Minibinder design against PCQ3_69

The target was PCQ3_69 from Streptomyces.

Target sequence: MQEALTPELNPQCGNPECSNTITDPKRRKFCCRTCTNRANYLRRGGKEYIYAVFLDKRYGLTMEAYQALVADHAGRCAICNDAPEQRLHIDHDHKSGVVRGLLCRGCNHALGNALDDPARLRAMADYLERHQQSAA

Starting binder sequence: DRRRRRREIRRFLRDSPEPARILFEAMYIDGVPLDLTPDQEVALGFVIVNADTDPDELDDSPDDDGEIFTDEMERAFRELVDRHLFR

Folding the sequences together gives this model.
């Protein structure tokens, strides 16, 4: 009976989305750099990790602080009280950088289009009210 | 080759953060349905994470846990930008 020899097996690529074995002798965990990057992206939490980094870089907010703002707003726009399926926009004062609250896309854009000017917003409301009466 | 690679990374990280921010806000805040490939997701994430990273601090080891700059990543990011910001 011949002695049994255990053949050396090529390890499986560590990317859960890849079915390749690792054949490059310089590599141990992943078959290529693309798979290394994909696996690390997924391990870090993917989209949620990137969003946490974005919050920090753009607004100086931790994910915890953002979640507290969402809870304080009950998941609703601070202006119109709608609860959209998309994430609420973080609204901040452009001069001071201070976060004012969370708004739906529509209210956020409305403030921006009015240049954050309450007088312009009031004039827009007055315009609409005058023309509602003319329809009667 | 390390010098060339660092220059490529430095150029990429100089030019890519603004397009990446616009795309990221469209997808993840405004909910615009962009059908990203897995490589495009990784590329977008790389730019967001490393916008301010010194290229000399990026690890290019094949089996490291860090982000690794690749030609495939750069191509995926440029295709993403061209498809959605210049069309």
């Amino acid at each position: 009976m011949q002695e049994a020899l255990t053949p050396e097996l090529n390890p499986q690529c560590g990317n859960p989305e890849c079915s390749n074995t690792i054949t490059d002798p310089k590599r141990r965990k992943f078959c290529c750099r693309t798979c290394t990057n994909r696996a690390n992206y997924l391990r870090r939490g993917g989209k949620e990790y990137i969003y946490a980094v974005f919050l920090d870089k753009r607004y100086g907010l931790t994910m915890e602080a953002y979640q507290a703002l969402v809870a304080d707003h009950a998941g609703r726009c601070a202006i119109c009280n709608d609860a959209p399926e998309q994430r609420l926009h973080i609204d901040h004062d452009h001069k001071s950088g201070v976060v004012r609250g969370l708004l739906c896309r529509g209210c956020n854009h409305a403030l921006g289009n009015a240049l954050d000017d309450p007088a312009r917003l009031r004039a827009m409301a007055d315009y609409l009210e005058r023309h509602q009466q003319s329809a009667a | 080759d390390r010098r060339r690679r660092r220059r490529e990374i430095r150029r990429f990280l100089r030019d890519s953060p603004e397009p990446a921010r616009i795309l990221f806000e469209a997808m993840y805040i405004d909910g615009v349905p962009l059908d990203l490939t897995p490589d495009q997701e990784v590329a977008l994430g790389f730019v967001i994470v490393n916008a301010d990273t010194d290229p000399d601090e990026l690890d290019d080891s094949p089996d490291d846990d860090g982000e690794i700059f690749t030609d495939e990543m750069e191509r995926a990011f440029r295709e993403l930008v061209d498809r959605h910001l210049f069309r």

The structures and effects on binding described here came from computer prediction and are presumably reasonable guesses, but none was measured.

Trial 1 made the binder replacements R5→E and E41→W. Predicted binding was greatly reduced, and the variant could not be placed reliably on the target. R5 had sat near the like-charged target R33, while E41 had formed a salt bridge with target R38 and rested against target Y41. Losing that bridge may have outweighed any relief of repulsion.

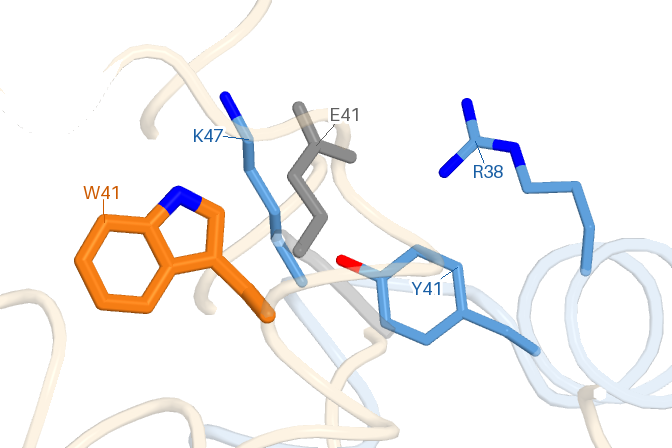
E41→W overlaid on the earlier pose, with the old side chain gray, the new one orange, and target R38, Y41 and K47 blue. These views use one predicted model apiece and draw its polar contacts as dashes; only those that persist from model to model count as bonds in the text.

Trial 2 applied E41→Q, D63→P and E67→I to the starting design. It underperformed badly in silico, with no dependable binding mode. Binder D63 had no stable contact, but E41 and E67 had paired with target R38 and R44. Removing both charges together was a plausible cause.

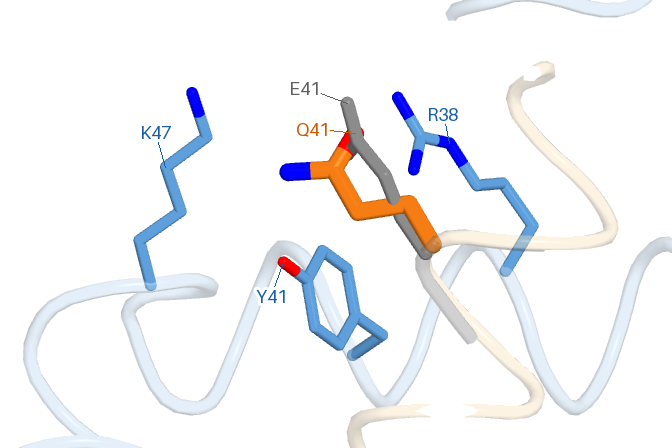
E41→Q overlaid on the earlier pose, beside target R38, Y41 and K47.

Trial 3 tested R21→F in the binder's first helix and G66→A in its long loop. Predicted affinity was higher, and this became the template for further trials. Phenylalanine kept the contacts with target F54 and R58 without placing a positive charge beside R58, which gained a salt bridge to binder E18. The backbone hydrogen bond at position 66 moved from target N40 to R33. Either replacement could have contributed.

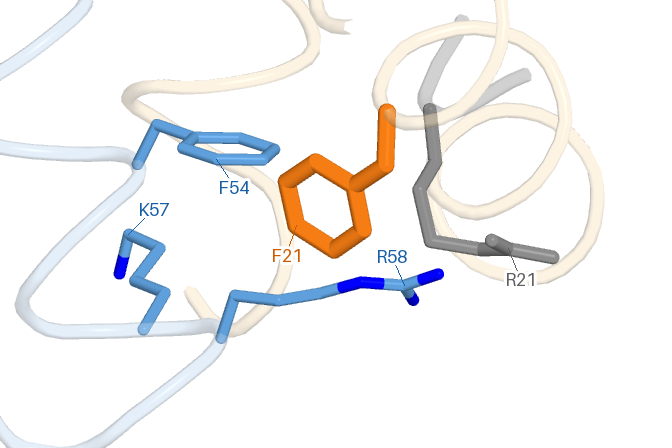
R21→F with target F54, K57 and R58.

Trial 4 combined D39→N, A51→E and I68→P, which were predicted to be very damaging and left the pose uncertain. Binder D39 and A51 had only grazed the target, whereas I68 had lain against target R33 and made a backbone hydrogen bond to target N37. Proline restricts the backbone and lacks an amide hydrogen, so it may have disrupted this arrangement.

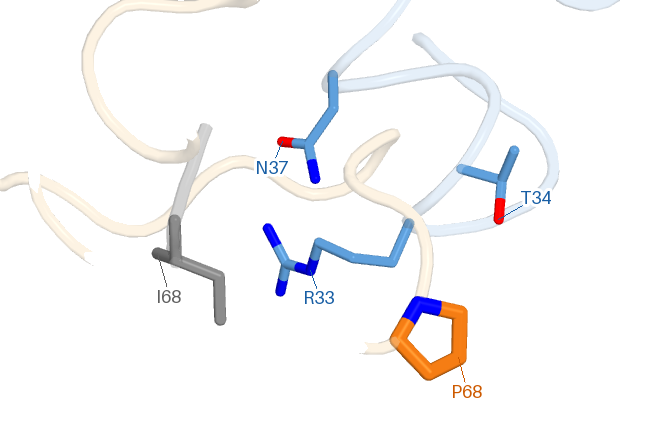
I68→P overlaid on the earlier pose, near target R33, T34 and N37.

In trial 5, F21→L and E72→D sharply reduced predicted binding. Leucine still touched target F54 and R58, and position 72 had no lasting contact either way. However, binder E25 lost contact with target H89, and binder Y28 lost its backbone hydrogen bond to target R87. A smaller, nonaromatic residue at 21 may have seated the first helix less well.

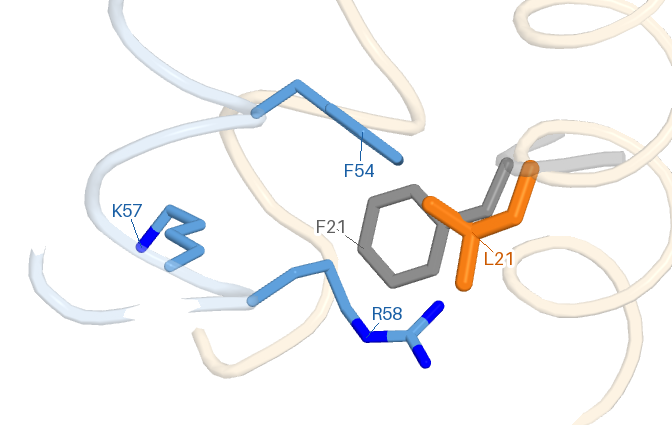
F21→L with target F54, K57 and R58.

Trial 6 introduced Y28→M and I68→H. The variant outperformed the template in silico and took its place. Methionine kept contact with target Y51 and the backbone hydrogen bond to target R87, but gave up the tyrosine's other bonds to target E48 and R87. Histidine preserved the contacts with target R33 and N37, and binder E41 gained a hydrogen bond to target Y41. These changes did not clearly explain the improvement.

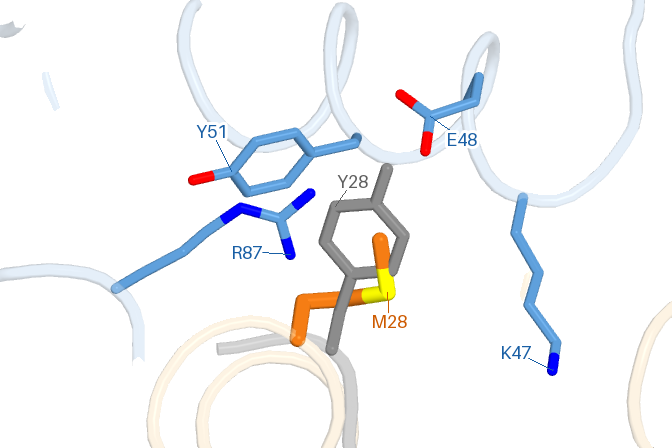
Y28→M with target K47, E48, Y51 and R87.

With F24→H and I29→V in trial 7, predicted binding was essentially unchanged, and the template stayed. Histidine occupied the same patch of target I50, Y51 and F54, suggesting that a smaller, more polar ring could serve. Valine retained the contacts with target R87 and H89, including the hydrogen bond between the two backbones at R87.

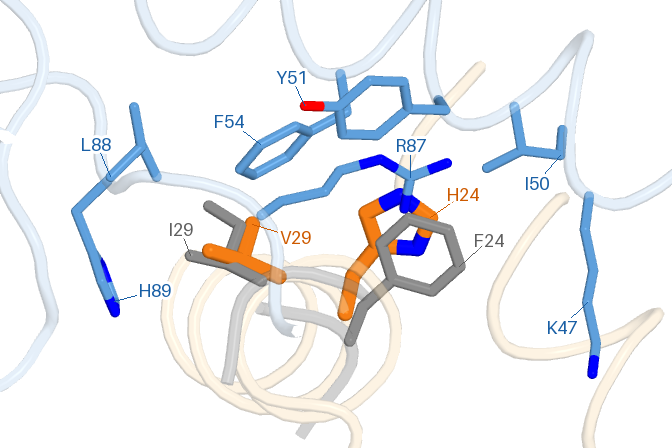
I29→V and F24→H with target I50, Y51, F54, R87 and H89.

Trial 8 tried the loop replacements D60→N and D63→M, which were predicted to be tolerated without benefit. Position 60 lost a marginal contact with target R33, and position 63 gained one with target R28. Both apparently lay too far toward the edge of the interface to matter much.

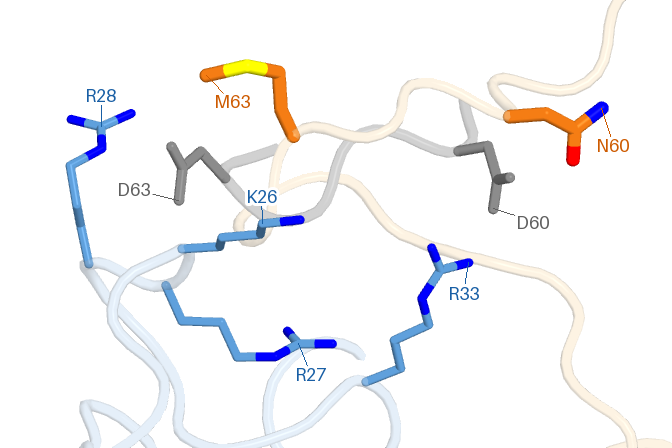
D63→M and D60→N near target R28 and R33.

Trial 9 brought together F21→L, E41→A and V42→I. Predicted affinity was far lower, and no trustworthy complex emerged. The variant lacked both the ring against target F54 and the carboxylate that had engaged target R38 and Y41. It also added bulk where binder V42 had met target N37, R38 and Y41. Positions 21 and 41 had figured in earlier losses, but the effects could not be separated.

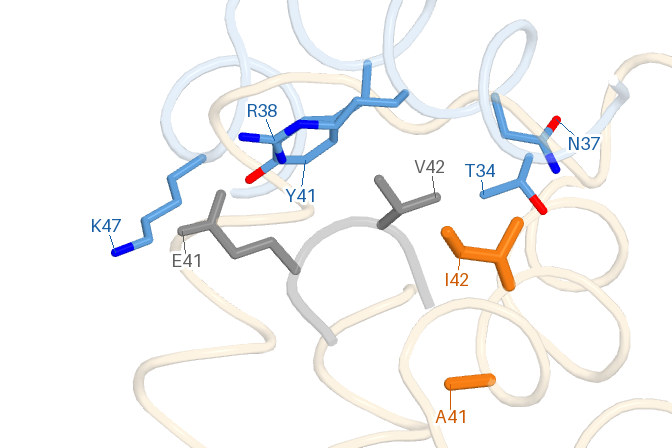
V42→I and E41→A overlaid on the earlier pose, near target N37, R38 and Y41.

Trial 10 paired M27→R with D60→N and underperformed the template in silico. Methionine had rested against target K47, and arginine put a like charge there instead. Binder N60 gained a backbone hydrogen bond to target R33. Since D60→N had been tolerated in trial 8, repulsion at position 27 was the likelier cause.

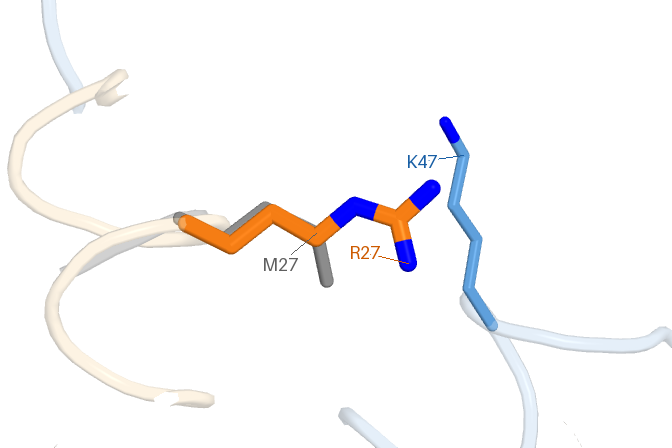
M27→R beside target K47.

Trial 11 made E25→S, P38→F and E67→R. Predicted binding fell steeply, and the binder's placement became unreliable. Binder E25 had touched target F54 and hydrogen-bonded to target Y59, a span serine was probably too short to cover. Phenylalanine added bulk where proline had met target R38, and arginine reversed the charge facing target R44. Any of these could have hurt.

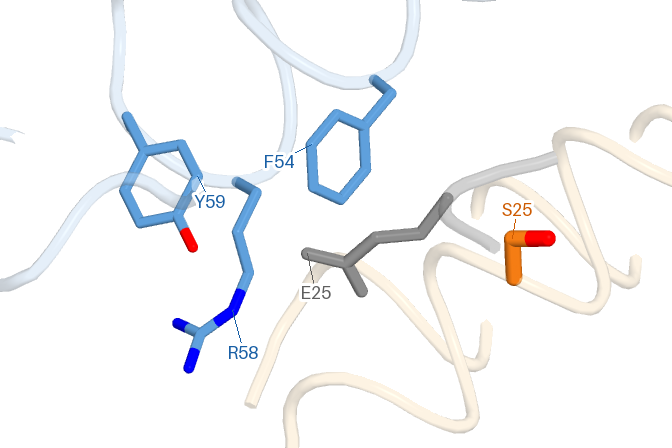
E25→S with target F54, R58 and Y59.

In trial 12, E25→I, H68→F and T70→Y were predicted to be severely damaging, again without a credible pose. Isoleucine could not supply the side-chain hydrogen bond to target Y59. Binder H68 and T70 had both touched target R33, where two larger rings may have been crowded.

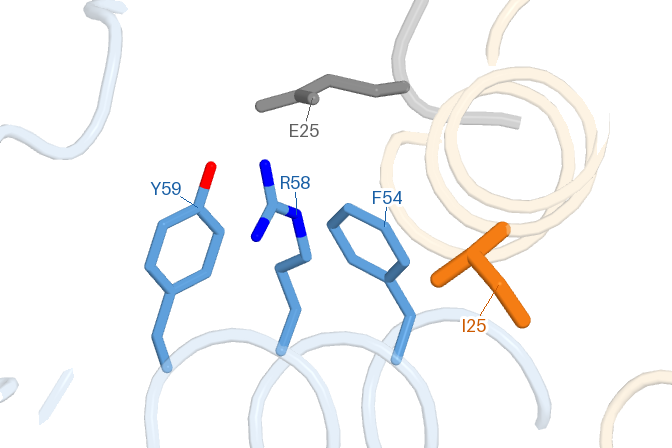
E25→I overlaid on the earlier pose, near target F54, R58 and Y59.

Trial 13 combined V49→E, D65→N and E67→I. Predicted binding was improved, and the variant became the template. In the second helix, position 49 exchanged contact with target V53 for a hydrogen bond and contact with target Y49. Position 65 traded its salt bridge with target K29 for a backbone hydrogen bond to target R44. Isoleucine gave up the salt bridge with R44 but nestled among target N37, N40, Y41 and R44. No single replacement could be credited, although E67→I now seemed less likely than E41→Q to have caused the loss in trial 2.

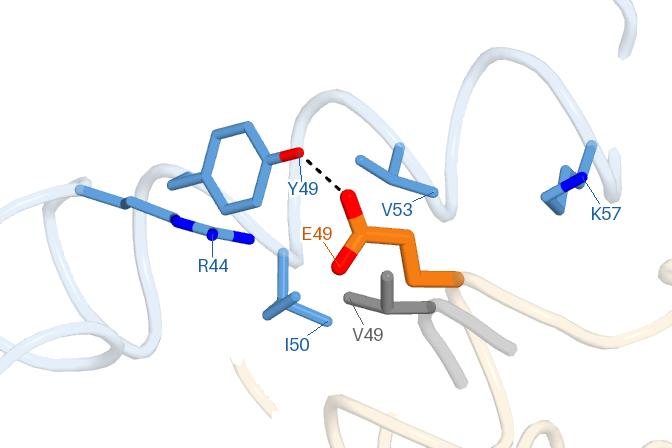
V49→E with target R44, Y49, I50, V53 and K57.

Trial 14 tested I29→V, S61→D and H68→V. Predicted affinity was about the same, so none was adopted. Binder V29 again preserved the contacts with target R87 and H89, while D61 only brushed target R33. V68 lost histidine's hydrogen bond to R33 but still touched it and kept the backbone bond to target N37.

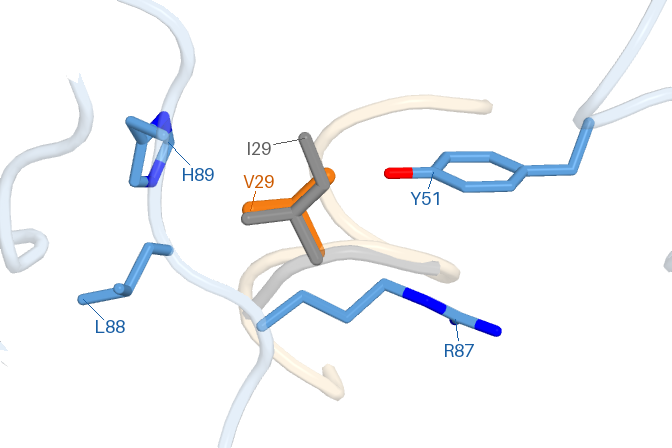
I29→V with target Y51, R87, L88 and H89.

Trial 15, with R10→N, I29→V and H68→V, matched the template in silico without displacing it. Binder position 10 had no consistent target contact before or after. Both valines behaved as in trial 14, suggesting that their backbone hydrogen bonds mattered more than the exact side chain.

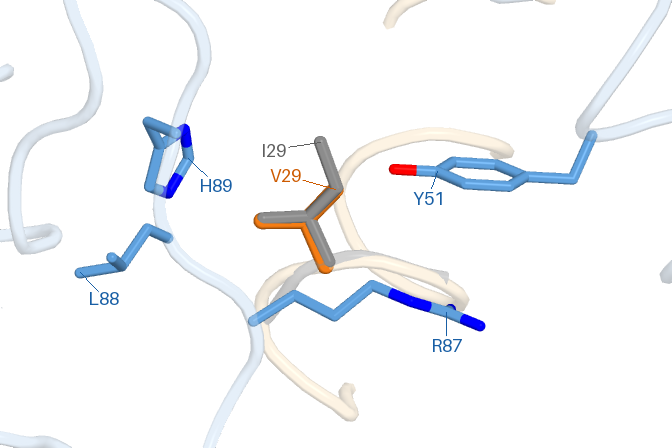
I29→V beside target R87, L88 and H89.

In trial 16, F46→Y and H68→V made no appreciable difference to predicted binding and were not kept. Neither ring at binder position 46 engaged the target steadily. Valine once more held the contacts with target R33 and N37, so histidine's extra hydrogen bond appeared dispensable.

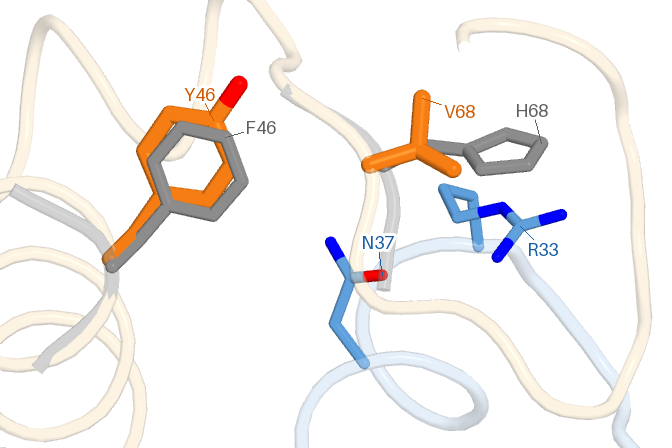
H68→V and F46→Y, with target R33 and N37.

The best design was the template from trial 13, carrying R21→F, Y28→M, V49→E, D65→N, G66→A, E67→I and I68→H. It far outperformed the starting design in silico, and its interface was predicted with confidence.

Final binder sequence: DRRRRRREIRRFLRDSPEPAFILFEAMMIDGVPLDLTPDQEVALGFVIENADTDPDELDDSPDDNAIHFTDEMERAFRELVDRHLFR

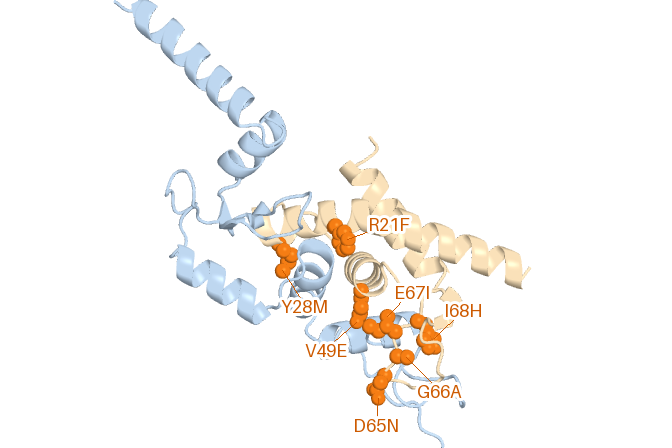
The final complex, with the target pale blue, the binder pale orange, and side chains that differ from the start as orange spheres.

The predictions favored covering the target's I50, Y51 and F54 patch with largely nonpolar binder residues: phenylalanine at 21, a ring at 24, methionine at 28 and isoleucine at 48. Isoleucine or valine at 29 suited the backbone pairing with target R87. The favored polar contacts were glutamates at binder 41, facing target R38 and Y41, and at 25 and 49, reaching target Y59 and Y49. In the binder loop, the predictions favored backbone hydrogen bonds from positions 64 to 68, isoleucine at 67 against the target helix, and histidine or valine at 68.

Variants fared poorly in silico when they replaced binder E25 or E41, put leucine at 21, put proline or phenylalanine at 68, or set arginine against target K47 or R44. These replacements always came with others, so each warning remains an inference. Although the target surface was rich in positive charge, the predictions did not favor acidic residues everywhere: the best design kept the salt bridge to target R38 while giving up those from binder positions 65 and 67.